Substitutions in a nanobody designed against nuclear transport factor 2

The target, nuclear transport factor 2: MFVILLMFFSRLSQNLTRLYLDKATLVWNGNAVSGNDALADFFDSLPSSEFQVQTLDCQPVHEQATQGQTTLLVVTGGTVKFEGNKQRFFNQNFLLTAQATPNNDQPVWKIASDCFRFQDWSS

The starting nanobody: QVQLVESGGGLVQPGGSLRLSCAASGFKTFGYSMAWFRQAPGKEREGVSWLNNVLGETTYVDSVKDRFTISRHNANNTVYLQMNMLKPEDTAIYYCAARELRKKYSSPDEMDYWGQGTQVTVSS

Numbering is sequential along each chain and follows no antibody scheme. All structures here, and every gain, loss or tie, were computed rather than measured.

The site centred on the target's aromatic W28 and F42. Binder F30 in CDR1 and V54 in CDR2 lay against both, while binder L55 and E57 reached target R88 and its surroundings. Framework R72 rested against target W121.

The first variant combined K28V, F30S and N53W. Binder F30 had touched target W28, N31 and F42, N53 had grazed target W121, and K28 had no steady partner. According to the prediction, it bound far worse than the start. It could not be placed reliably on the target, plausibly because serine is too small and polar to replace a phenyl ring.

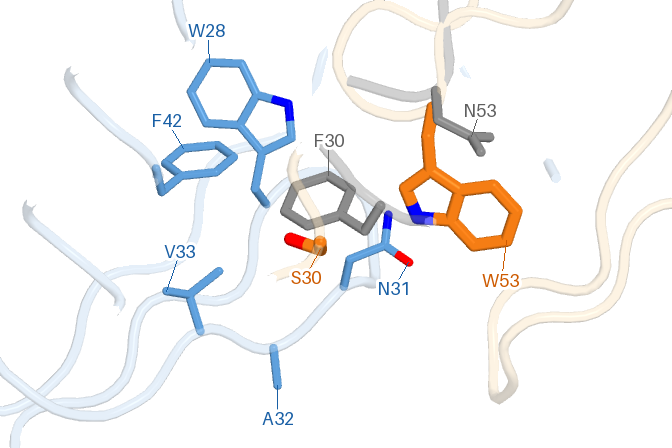
F30S and N53W, with old side chains in gray, new ones in orange, and target W28, N31 and F42 in blue. The close-ups each come from a single predicted structure, whose polar contacts are dashed; a bond that most other predictions lack is treated as absent in the text.

F30D and L101V replaced the same ring and a CDR3 leucine that had brushed target S45. When introduced into the starting binder, they were predicted to impair binding severely. No clear binding mode emerged. Burying a carboxylate against aromatic side chains would probably be costly.

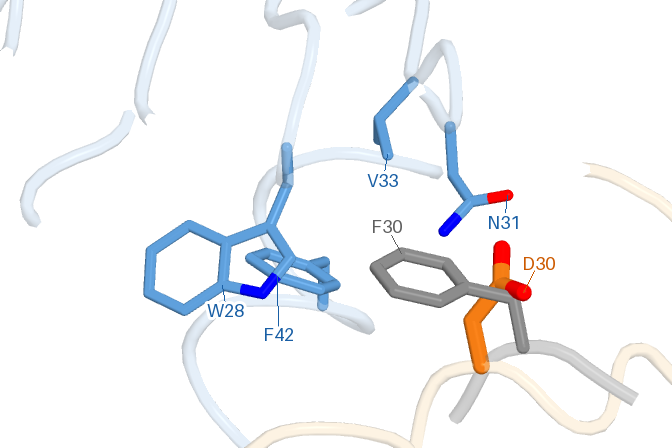
F30D beside target W28, N31, V33 and F42.

V54E and L55E changed CDR2. Binder V54 had lain against target W28 and F42, and L55 against target P47, F82 and F118, with backbone hydrogen bonds to W28 and R88 respectively. The calculation suggested much poorer binding and gave no dependable complex. Two adjacent negative charges likely suited this greasy surface badly.

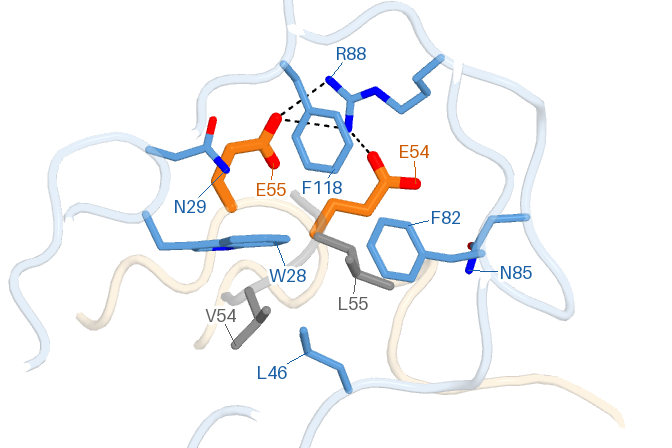
V54E and L55E with target W28, F82, R88 and F118.

F30R, L55Y and L101F altered the binder residues facing target W28, F82 and S45, respectively. The substitutions sharply reduced predicted affinity and left the binder's position uncertain. Either the charge at 30 or the bulkier rings could have been responsible.

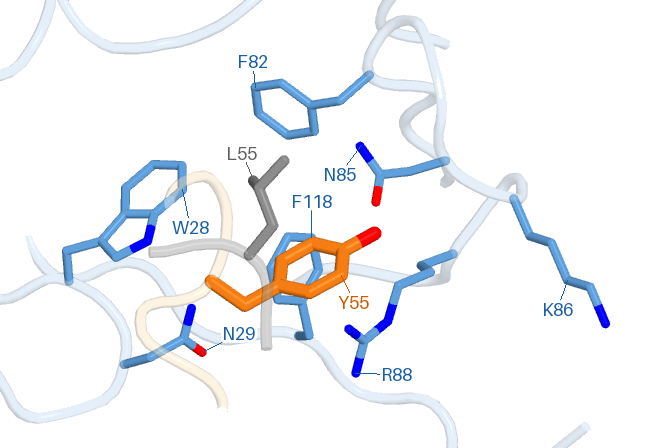
L55Y among target F82, N85, R88 and F118.

K28D, T29I, N53P and P108L involved residues with no steady contacts, apart from N53's glancing one with target W121. This binder was a weaker predicted hit than the running best, still the starting design. It had no reliable placement, and the old contacts do not explain why.

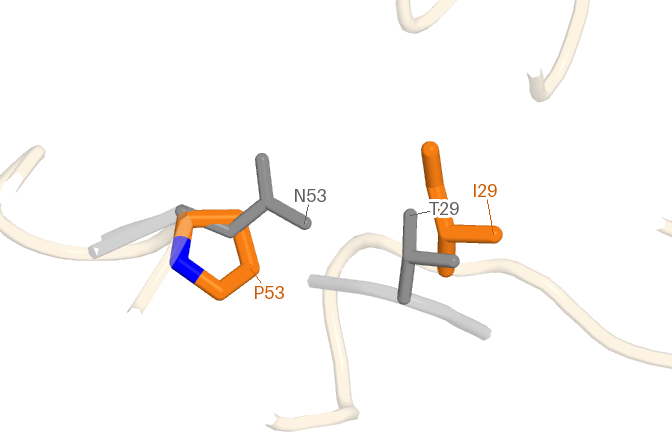
N53P and T29I, with no target residue near enough to draw.

F30I, V54Y, G56N and L101F replaced both residues on target W28 and F42, plus two that had skimmed target W121 and S45. The prediction had this variant binding far worse than the running best, with no settled complex. Reshaping both aromatic contacts at once may have spoiled the fit.

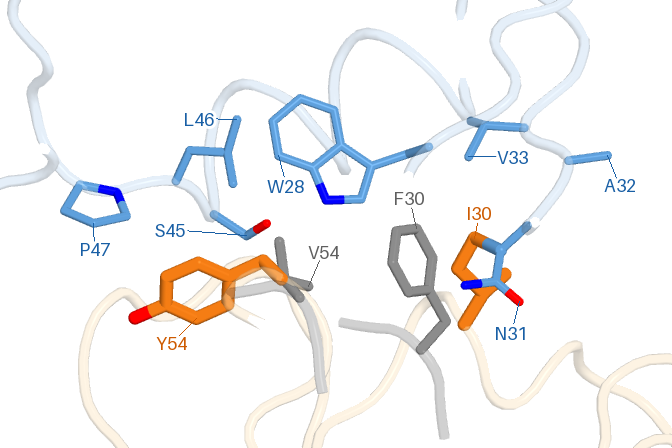
V54Y and F30I near target W28, N31, S45 and P47.

K28H, F30V and N53R revisited the free lysine, the ring on target W28 and F42, and the asparagine near target W121. Together they greatly impaired modelled binding, and no new contacts could be assigned. Valine is hydrophobic but may lack the reach and flat face of phenylalanine.

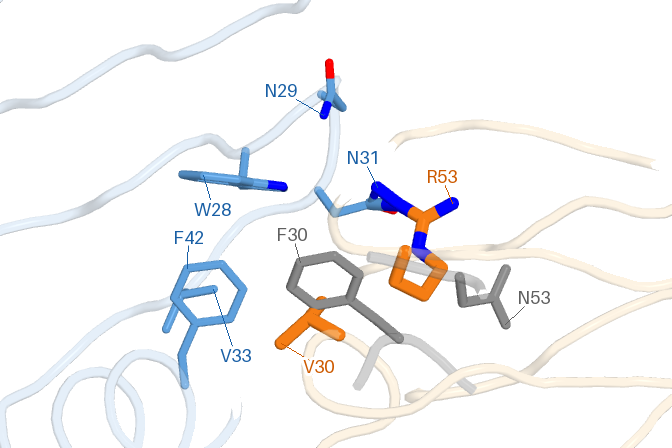
F30V and N53R with target W28, N29, N31 and F42.

F30H, N53W and E57L changed that ring and asparagine again, along with a glutamate that had touched target N85 and formed a salt bridge with target R88. The estimate pointed to poorer binding, without a trustworthy orientation. Histidine's greater polarity or the loss of the glutamate might have contributed.

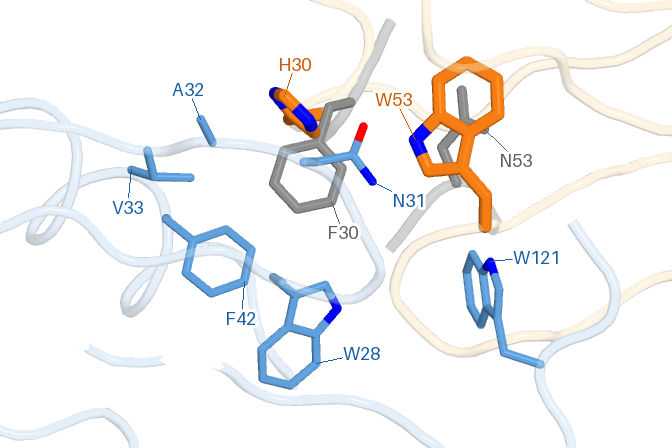
F30H and N53W laid onto the earlier design's pose, with target W28, N31, F42 and W121.

F30Y and L101V added a hydroxyl to the ring on target W28, N31 and F42 and shortened the leucine near target S45. The pair reduced predicted affinity, and the complex was again uncertain. The loss was smaller than with F30D and L101V, suggesting that position 30 preferred an aromatic ring to an acid.

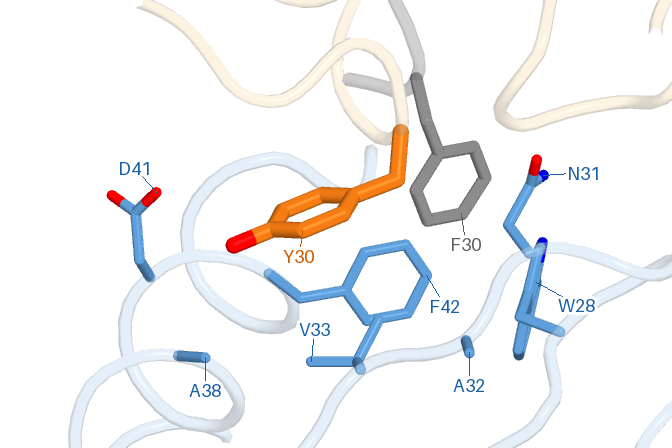
F30Y beside target W28, N31, D41 and F42.

N53I, V54L, L55N and L101S covered the CDR2 stretch on target W28, F42, P47 and F82, and the light touch on target S45. The result was a much weaker predicted hit with no convincing placement. Polar asparagine at 55 may have given up useful hydrophobic packing.

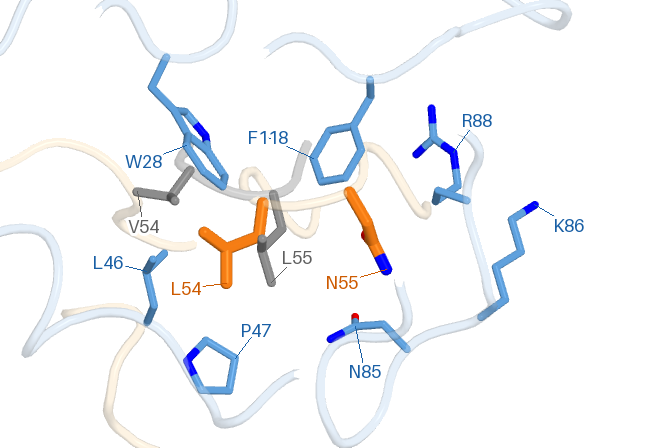
L55N and V54L with target W28, P47, R88 and F118.

Y32F and G56E changed a tyrosine without a steady partner and a glycine that had grazed target W121. According to the prediction, this variant bound better than the start, and it became the running best. Binder E56 now lay against target N29, F32 made no lasting contact, and L55 lost target F118. The new contact may have helped, though neither substitution was tried alone.

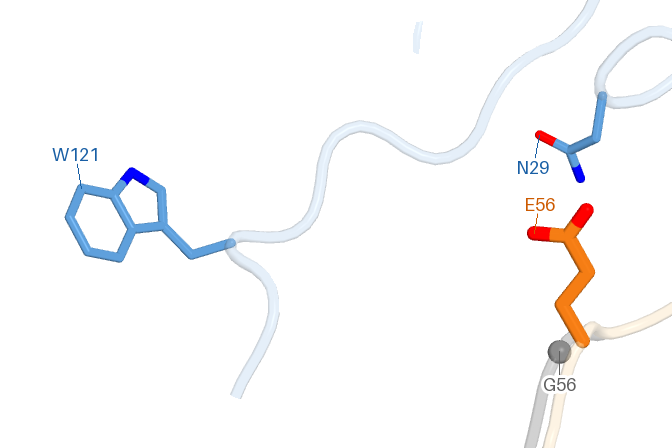
G56E with target N29 and W121.

K28S, V54I and P108L were made on that background. Of the old residues, only V54 had steadily touched the target, at W28 and F42. These substitutions improved predicted binding and were carried forward. Binder I54 kept both contacts and the backbone hydrogen bond to target W28, while S28 and L108 found no partner. Isoleucine may have filled the space better while keeping valine's beta branching.

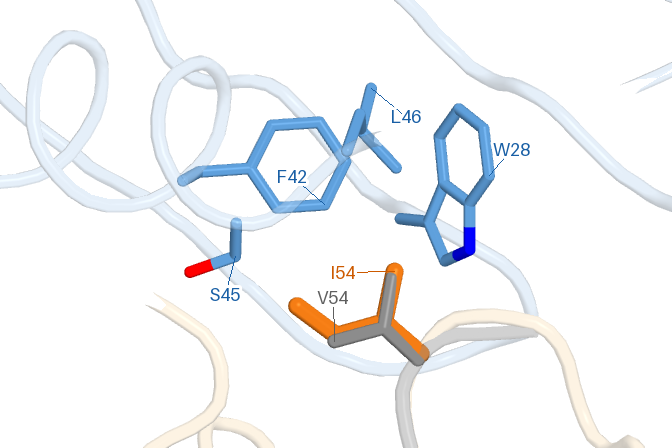
V54I beside target W28, F42, S45 and L46.

F30I, I54Y and L101F replaced the pair on target W28 and F42 and the leucine that now rested on target S45. The calculation suggested far poorer binding than the running best, with no dependable complex. As in the earlier variant carrying these three residues, the likely trouble was shape, since all were still largely hydrophobic.

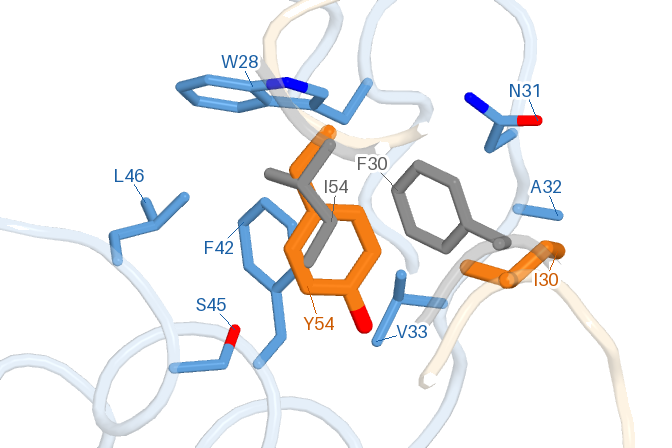
I54Y and F30I with target W28, N31, F42 and S45.

K103L and D109Y removed two CDR3 charges that had no steady target contact. The substitutions were roughly neutral for predicted affinity and were not kept. Neither new side chain engaged the target, which probably explains the tie.

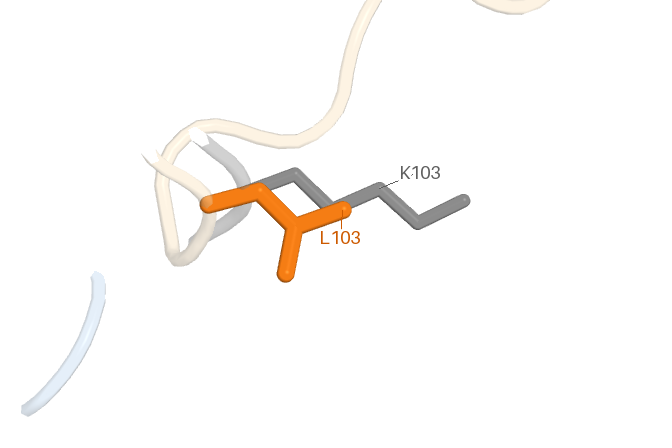
K103L, with no target residue near enough to draw.

S33L, N53P, R99Q and D109Y all fell at positions with no stable target contact in the running best. This binder was a stronger predicted hit, and all four were kept. The new residues also lacked partners, but elsewhere binder F30 gained target V33, K104 hydrogen bonded to the backbone of target D44, and E57 traded its salt bridge with target R88 for a hydrogen bond to target N85. The loops may have settled differently. N53P, like P108L, had also appeared in a losing combination, so its own effect remained unclear.

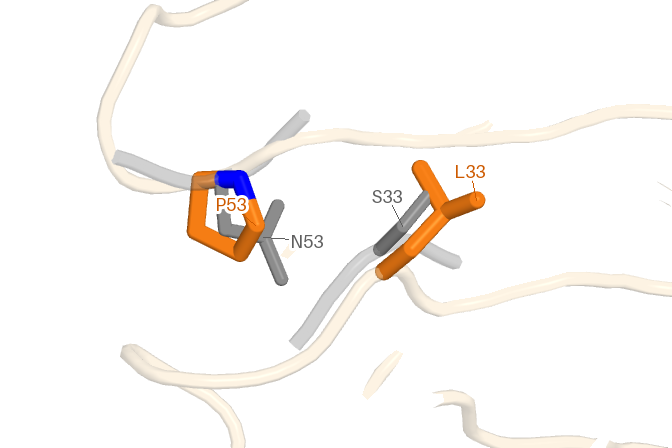
S33L and N53P, with no target residue near enough to draw.

That variant was the best overall: QVQLVESGGGLVQPGGSLRLSCAASGFSTFGFLMAWFRQAPGKEREGVSWLNPILEETTYVDSVKDRFTISRHNANNTVYLQMNMLKPEDTAIYYCAAQELRKKYSSLYEMDYWGQGTQVTVSS

It carried K28S, Y32F, S33L, N53P, V54I, G56E, R99Q, P108L and D109Y. It was predicted to bind far better than the start, with moderate confidence in the modelled interface.

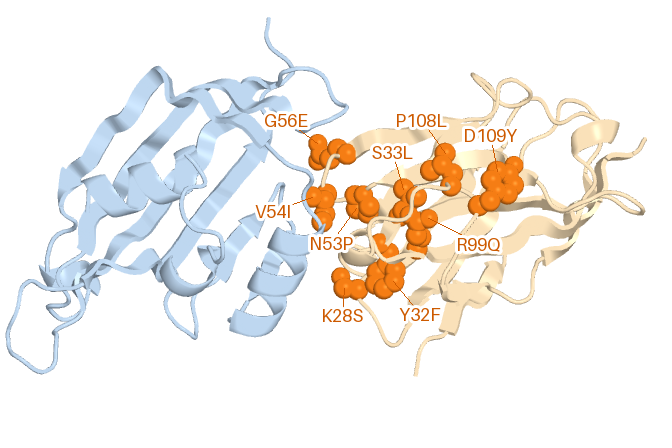
The final complex, with the target pale blue, the binder pale orange and side chains that differ from the start as orange spheres.

For this target, the predictions favor a closely fitted hydrophobic core on the binder: phenylalanine at 30 and a beta-branched residue such as isoleucine at 54 against target W28 and F42, with leucine at 55 against target P47 and F82. Backbone hydrogen bonds link 54 and 55 to target W28 and R88.

The favored rim is mostly polar. Binder E56 meets target N29, while E57 and R72 hydrogen bond to target N85 and N31. In CDR3, L101 rests on target S45, R102 lies along target D41, D44 and S45, and K104 hydrogen bonds to the target backbone from D44 to L46.

The predictions argue against replacing F30 or putting charged, polar or bulky aromatic side chains at 54 and 55, although those changes always came with others. The gains came from keeping the core nearly intact and varying the loop positions around it.